# Tuning a nanobody against a BolA family protein

A proline ends the chain of our target, a BolA protein family transcriptional regulator from Gammaproteobacteria. Its rigid ring lies at one edge of the binding site, which also spans several beta strands and a short loop.

Target sequence: MTKDQIRDLIQAGLPNAQVDVRGDDGQHFEAVVICPDFAGKMPIAQHRMVYATLGDKMGRDIHALQLTTRAAP

Starting nanobody: QVQLVESGGGLVQAGGSLRLSCAASGFTISTGIVAWYRQAPGKEREWVAAINGGNGSTRYADSVKGRFTISRDNAKNTVYLQMNSLKPEDTAVYYCNVARISRSFTIEEYWGQGTQVTVSA

This is the structural model for those sequences.
Amino acid sequence: MTKDQIRDLIQAGLPNAQVDVRGDDGQHFEAVVICPDFAGKMPIAQHRMVYATLGDKMGRDIHALQLTTRAAP
Amino acid sequence: QVQLVESGGGLVQAGGSLRLSCAASGFTISTGIVAWYRQAPGKEREWVAAINGGNGSTRYADSVKGRFTISRDNAKNTVYLQMNSLKPEDTAVYYCNVARISRSFTIEEYWGQGTQVTVSA
Repeated sequence: MTKDQIRDLIQAGLPNAQVDVRGDDGQHFEAVVICPDFAGKMPIAQHRMVYATLGDKMGRDIHALQLTTRAAP
Repeated sequence: QVQLVESGGGLVQAGGSLRLSCAASGFTISTGIVAWYRQAPGKEREWVAAINGGNGSTRYADSVKGRFTISRDNAKNTVYLQMNSLKPEDTAVYYCNVARISRSFTIEEYWGQGTQVTVSA
């Protein structure tokens, strides 16, 4: 998958979020996700919400994805 | 330099309405998320509402759903909070917050100075 495909999937699953993804080698990706829906949630719960947007593609089509999440509005 | 200026606060009777504004400079609101927070005396700051400046998507805290509406005017670089059916428990200083993902892949976040809202019984 490309970084743009990953960004689009996360954005589709979290419409209120701002999402950016980088990954120059197409293998190791980083995503930053700012989403109001993260308010009051622990970081592990925030990360699970992002992973849920990717479904089974995480591990199949996405080799490695590091997440930074913030509940900023 | 980024500045956020809140306005529109004041004293209002319960059941009344106010419209808050957050005018931004040095930050283009369409590139980030804009939110309102509030802090009552002796309480922790709590999130109220947020809008994605790019796509207009909104979210609200349960305590304000159906009463408050967040909106934006990207041409004026301003976000609004329309507060209807105000209650004494809405009394607080209301803060505007903006956040975006920077070109260096970090989170930029800025706060305004706040505007007082007082709702009398």

All structures and effects on binding here are a prediction model's presumably sensible guesses, and none is measured. Residues are numbered sequentially along each chain, without an antibody numbering scheme, and every mutation is in the binder.

## 1. Ile33Phe

Q: What does Ile33Phe do in CDR1?

A: It is predicted to be strongly beneficial, and this candidate becomes the best design so far. Isoleucine rests against target Ala17, Gln18, Ile34 and Pro36. The phenyl ring keeps these and also reaches Ala72 and Pro73, probably bridging the nonpolar surface between them.

Binder Trp47 and Ala99 also gain contact with target Pro73, and binder Arg59 hydrogen-bonds to its backbone. These gains apparently outweigh lost hydrogen bonds to target Ala17 and Gln18.

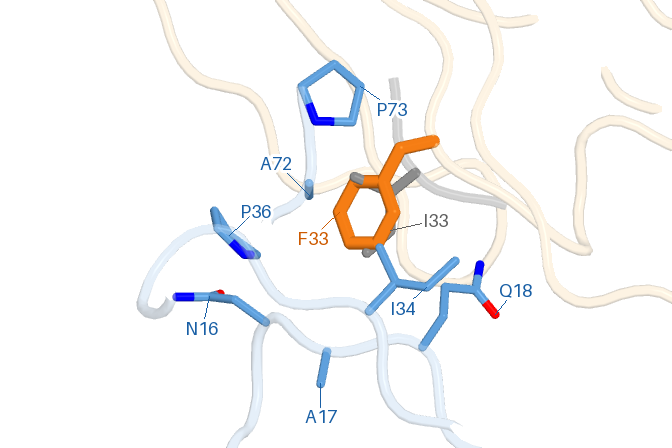
Ile33Phe, with the old side chain in gray, the new one in orange, and target residues including Ile34, Pro36 and Pro73 in blue. Dashes in these pictures mark polar contacts in a single prediction; the description keeps to bonds found in a majority of the models.

## 2. Arg59Thr

Q: With Phe33 carried forward, how does Arg59Thr fare in CDR2?

A: It ranks far worse than the best design so far. Threonine still meets target Pro36 but loses arginine's hydrogen bond to the Pro73 backbone. It is probably too short to reach the chain's end, where a positive charge could also suit the terminal carboxylate.

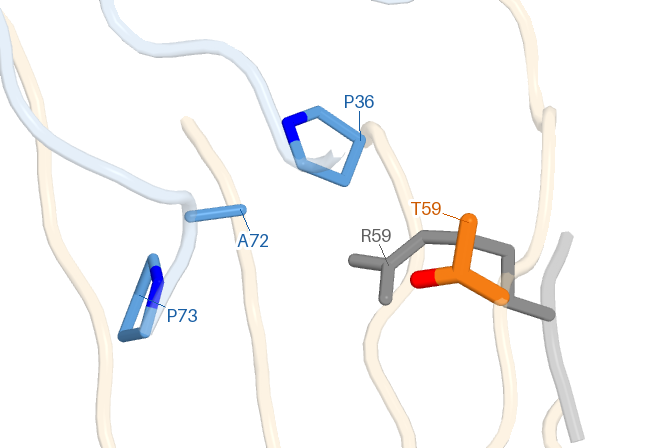
Arg59Thr beside target Pro36, Ala72 and Pro73.

## 3. Phe33Leu

Q: What happens with Phe33Leu in CDR1?

A: The candidate scores far below the best design so far. Leucine touches target Asn16 and Pro36 but gives up the ring's other partners, while binder Trp47 and Arg59 let go of target Pro73. Being hydrophobic seems insufficient here without the ring's breadth and reach.

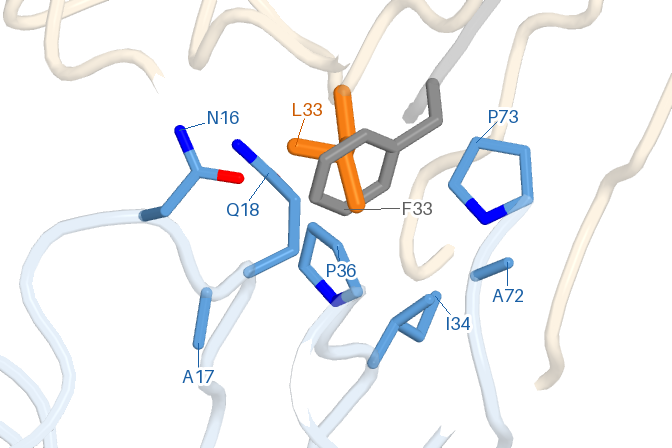
Phe33Leu among target residues including Asn16, Pro36 and Pro73.

## 4. Ala50Pro

Q: How does Ala50Pro affect the design?

A: This CDR2 mutation is predicted to be highly deleterious. Alanine only grazes target Pro73, whereas proline leans on target Pro36. New polar contacts appear, including a salt bridge from binder Arg59 to target Asp37, but binder Trp47 and Arg59 again lose target Pro73. Proline's constrained backbone may shift how this face of the nanobody sits.

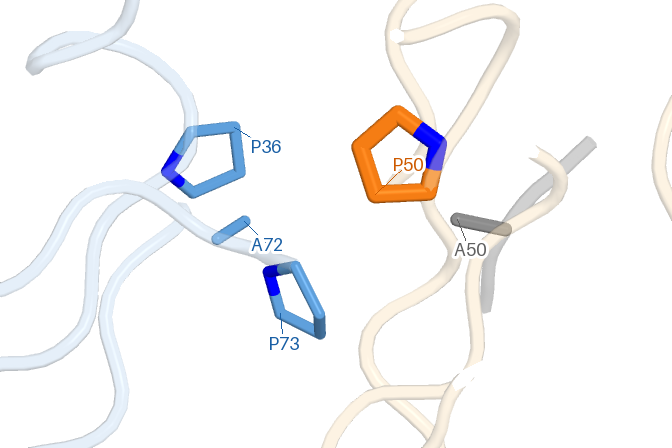
Ala50Pro near target Pro36, Ala72 and Pro73.

## 5. Gly32His

Q: What follows from Gly32His in CDR1?

A: The candidate ranks worse. Glycine makes a backbone hydrogen bond with target Gln18, which histidine merely brushes. Binder Phe33 and Ala99 also lose target Pro73, suggesting that added bulk displaces the loop.

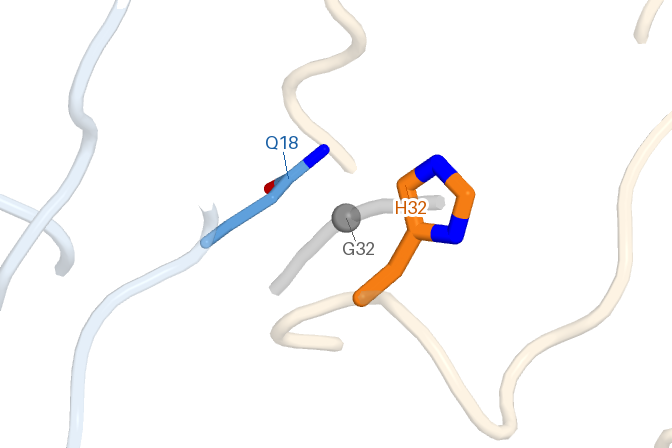
Gly32His next to target Gln18.

## 6. Ile101Gln

Q: In CDR3, what is the effect of Ile101Gln?

A: It scores far below the best design so far. Isoleucine lies across the target's strands at Gln18, Val19, Asp20, Val32 and Ile34, and glutamine retains only Asp20 and Val32. A flexible, polar side chain probably fits this partly greasy surface less well than a branched hydrocarbon.

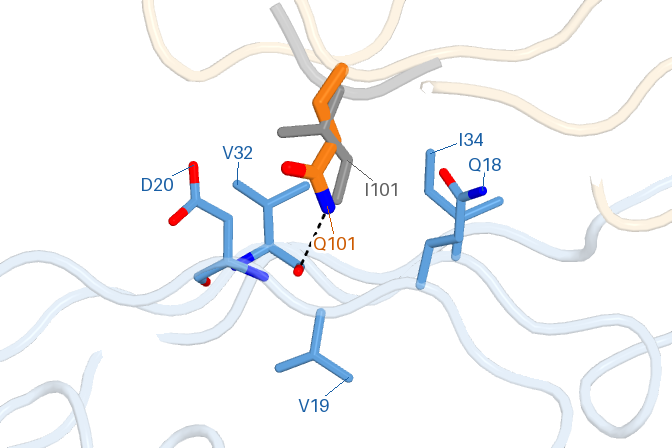
Ile101Gln with target Gln18, Val19, Asp20, Val32 and Ile34.

## 7. Thr31Leu

Q: Where does Thr31Leu, in CDR1, rank?

A: It comes out about level with the best design so far and is not kept. Both side chains only skim target Gln18, so leucine's extra hydrophobic surface seems to find nothing to cover.

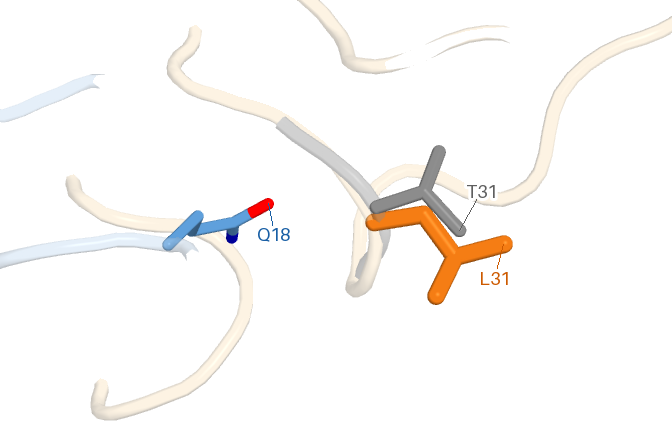
Thr31Leu near target Gln18.

## 8. Thr31Ser

Q: And Thr31Ser, at the same position?

A: It is predicted to be neutral, and threonine stays. Serine has the same faint contact with target Gln18. With larger and smaller replacements both tolerated, this side chain probably contributes little.

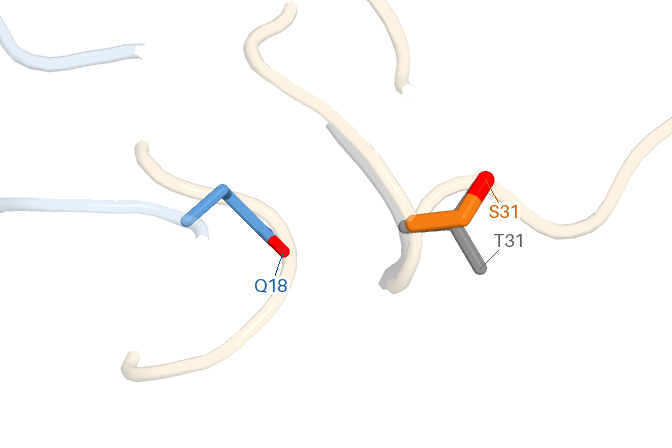
Thr31Ser alongside target Gln18.

## 9. Gly32Arg

Q: What does Gly32Arg do in CDR1?

A: The mutation is predicted to be deleterious. Arginine preserves the backbone hydrogen bond with target Gln18 and adds a salt bridge to Asp20. However, binder Ile101 loses target Gln18 and Val19, and binder Ala99 loses target Pro73. As with histidine, a large side chain here appears to disturb the surrounding packing.

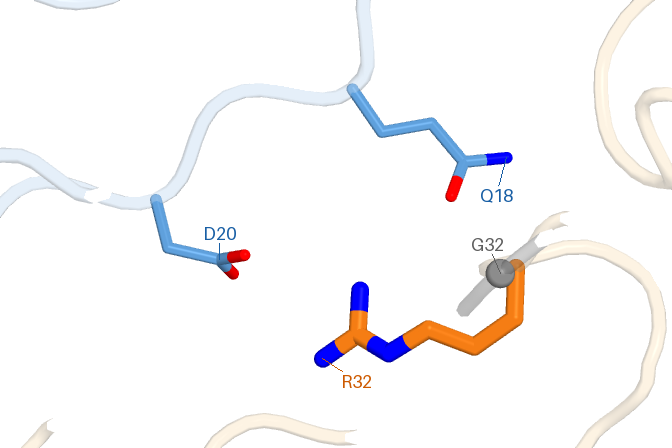
Gly32Arg with target Gln18 and Asp20.

## 10. Asn97Ile

Q: How does Asn97Ile fare at the base of CDR3?

A: It ranks about the same and is set aside. Asparagine has only a glancing contact with target Pro73, and isoleucine has no consistent partner on the target, so little seems to be at stake.

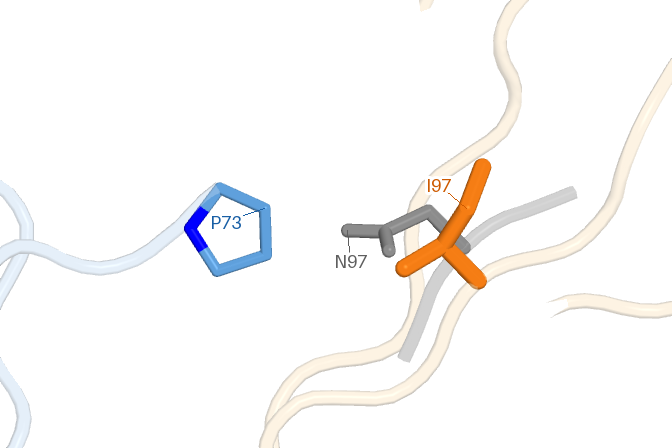
Asn97Ile near target Pro73.

## 11. Ala99Gln

Q: What comes of Ala99Gln, further along CDR3?

A: This candidate scores above the best design so far and takes its place. Alanine sits against target Pro73, while glutamine makes light contact with target Ile34, Arg70, Ala71 and Pro73. The longer side chain may loosely fill a gap, but such faint contacts do not clearly explain the gain.

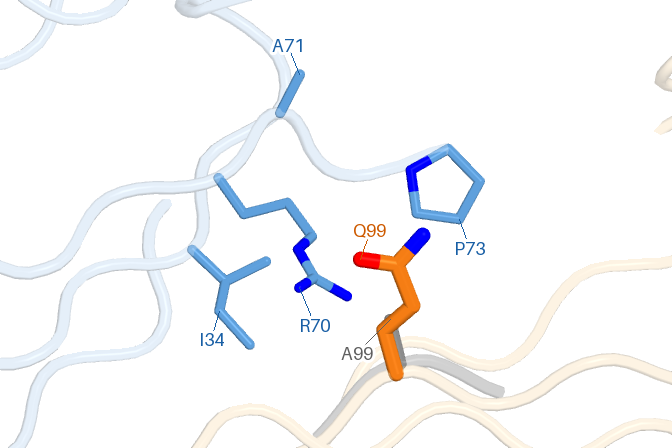
Ala99Gln among target Ile34, Arg70, Ala71 and Pro73.

## 12. Asn52Tyr

Q: With Phe33 and Gln99 in place, what does Asn52Tyr do in CDR2?

A: It ranks far worse. Asparagine hydrogen-bonds to target Gln18 and the backbone of Asn16, and tyrosine trades those bonds for packing against Asn16 and Pro36.

CDR1 changes too: binder Ser30 and Gly32 lose their backbone hydrogen bonds with target Gln18, although binder Thr31 gains one, and Phe33 parts from target Pro73. A small amide probably suits this polar edge better than a bulky ring.

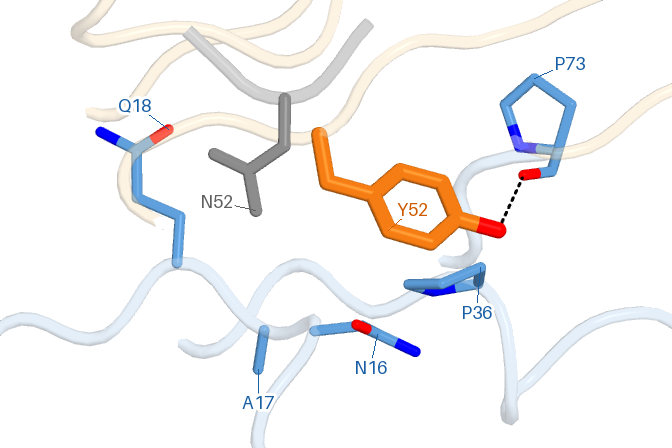
Asn52Tyr with target residues including Asn16, Gln18 and Pro36.

## 13. Asn55Lys

Q: What about Asn55Lys, also in CDR2?

A: The predicted effect is neutral, so asparagine remains. Its hydrogen bond to the backbone of target Pro15 gives way to a lysine contact with target Gln11. At the rim of the site, this may be an even trade.

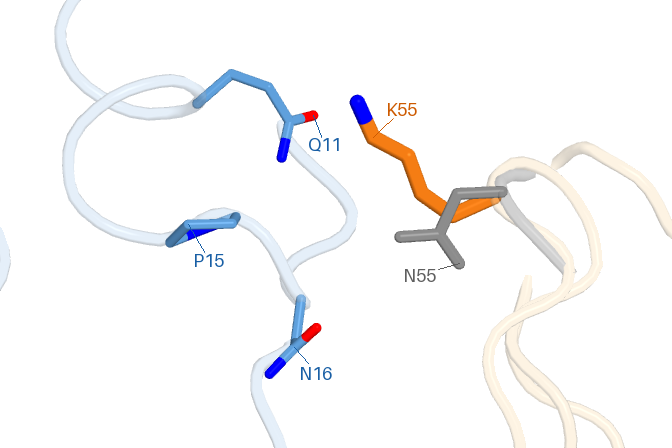
Asn55Lys near target Gln11, Pro15 and Asn16.

## 14. Ile101Tyr

Q: How does the design respond to Ile101Tyr in CDR3?

A: The mutation is predicted to be strongly deleterious. Tyrosine keeps target Gln18, Asp20 and Val32 but, like glutamine at this position, loses Val19 and Ile34. That shared loss suggests that isoleucine's compact, nonpolar shape matters more than sheer size.

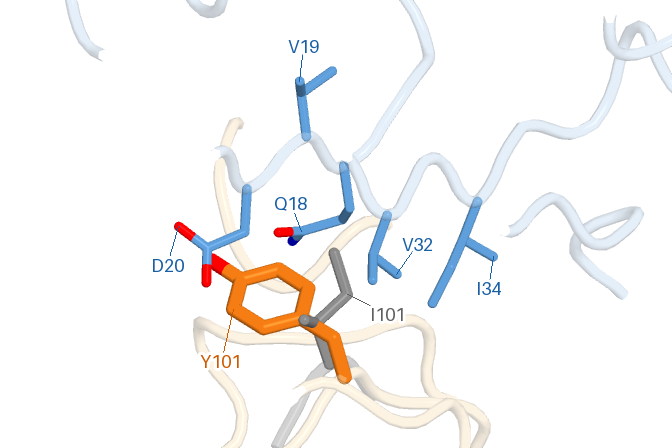
Ile101Tyr with target Gln18, Val19, Asp20, Val32 and Ile34.

## 15. Phe33Thr

Q: Back in CDR1, what happens with Phe33Thr?

A: The candidate scores below the best design so far. Threonine hydrogen-bonds to target Gln18 but gives up all of the ring's packing, and binder Ser30 and Gly32 lose their own bonds to that glutamine. The new polar contacts apparently cannot replace a broad aromatic surface.

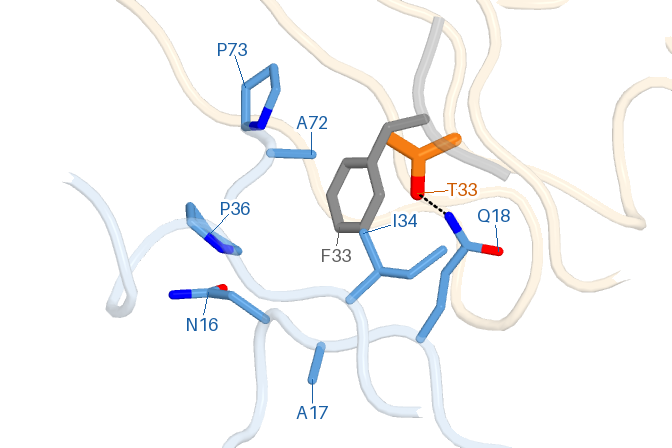
Phe33Thr among target residues including Gln18, Ile34, Pro36 and Pro73.

## 16. Ile107Val

Q: What is the effect of Ile107Val in CDR3?

A: The ranking is essentially unchanged, and isoleucine is retained. Valine, one carbon smaller, holds on to target Ile34 and Arg70 while losing Val32 and Thr68. The loss may be tolerable because binder Ile101 and Phe105 also cover target Val32.

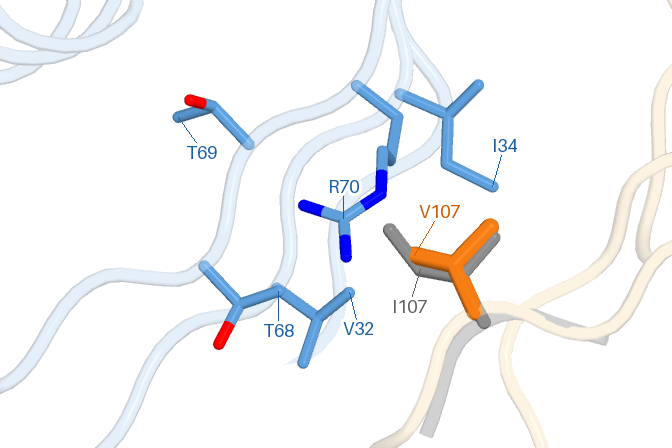
Ile107Val beside target Val32, Ile34, Thr68, Thr69 and Arg70.

## What this target wants from a binder

The best design overall carries Ile33Phe and Ala99Gln. It ranks far better than the starting nanobody, and its interface is predicted with confidence.

Final sequence: QVQLVESGGGLVQAGGSLRLSCAASGFTISTGFVAWYRQAPGKEREWVAAINGGNGSTRYADSVKGRFTISRDNAKNTVYLQMNSLKPEDTAVYYCNVQRISRSFTIEEYWGQGTQVTVSA

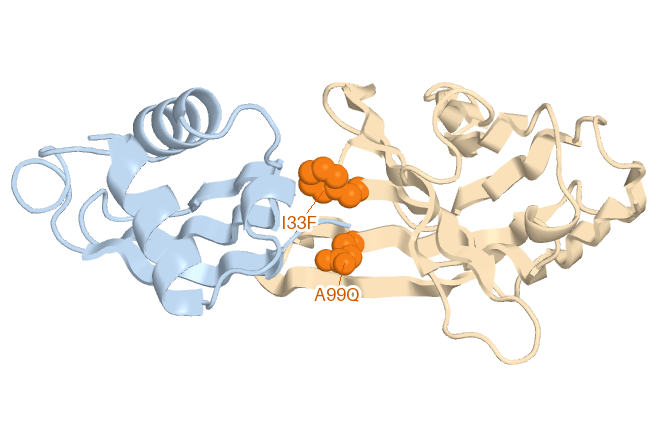
The final complex, with the target in pale blue, the binder in pale orange, and the Ile33Phe and Ala99Gln side chains as orange spheres.

The predictions favor a binder that engages both the target's strands and its terminal Pro73. Binder position 33 does best with an aromatic ring, which reaches from target Ala17 and Ile34 to that proline. Binder Trp47 and the long, hydrogen-bonding Arg59 meet the same proline. Nearby, glutamine is preferred to alanine at binder position 99, for unclear reasons.

Over the strands, the predictions favor a branched hydrophobic side chain at binder position 101, flanked by Phe105 (never varied) and either isoleucine or valine at 107. At the polar edge around target Asn16 and Gln18, they favor a small amide at binder position 52 and glycine at 32. Binder positions 31, 55 and 97 tolerate the replacements tried.

The binder changes to avoid, as modelled, are smaller side chains at 33 and 59, bulk at 32 and 52, proline at 50, and polar or aromatic replacements at 101. Several of these candidates add a hydrogen bond or salt bridge and still rank worse, so weigh each new contact against those it displaces.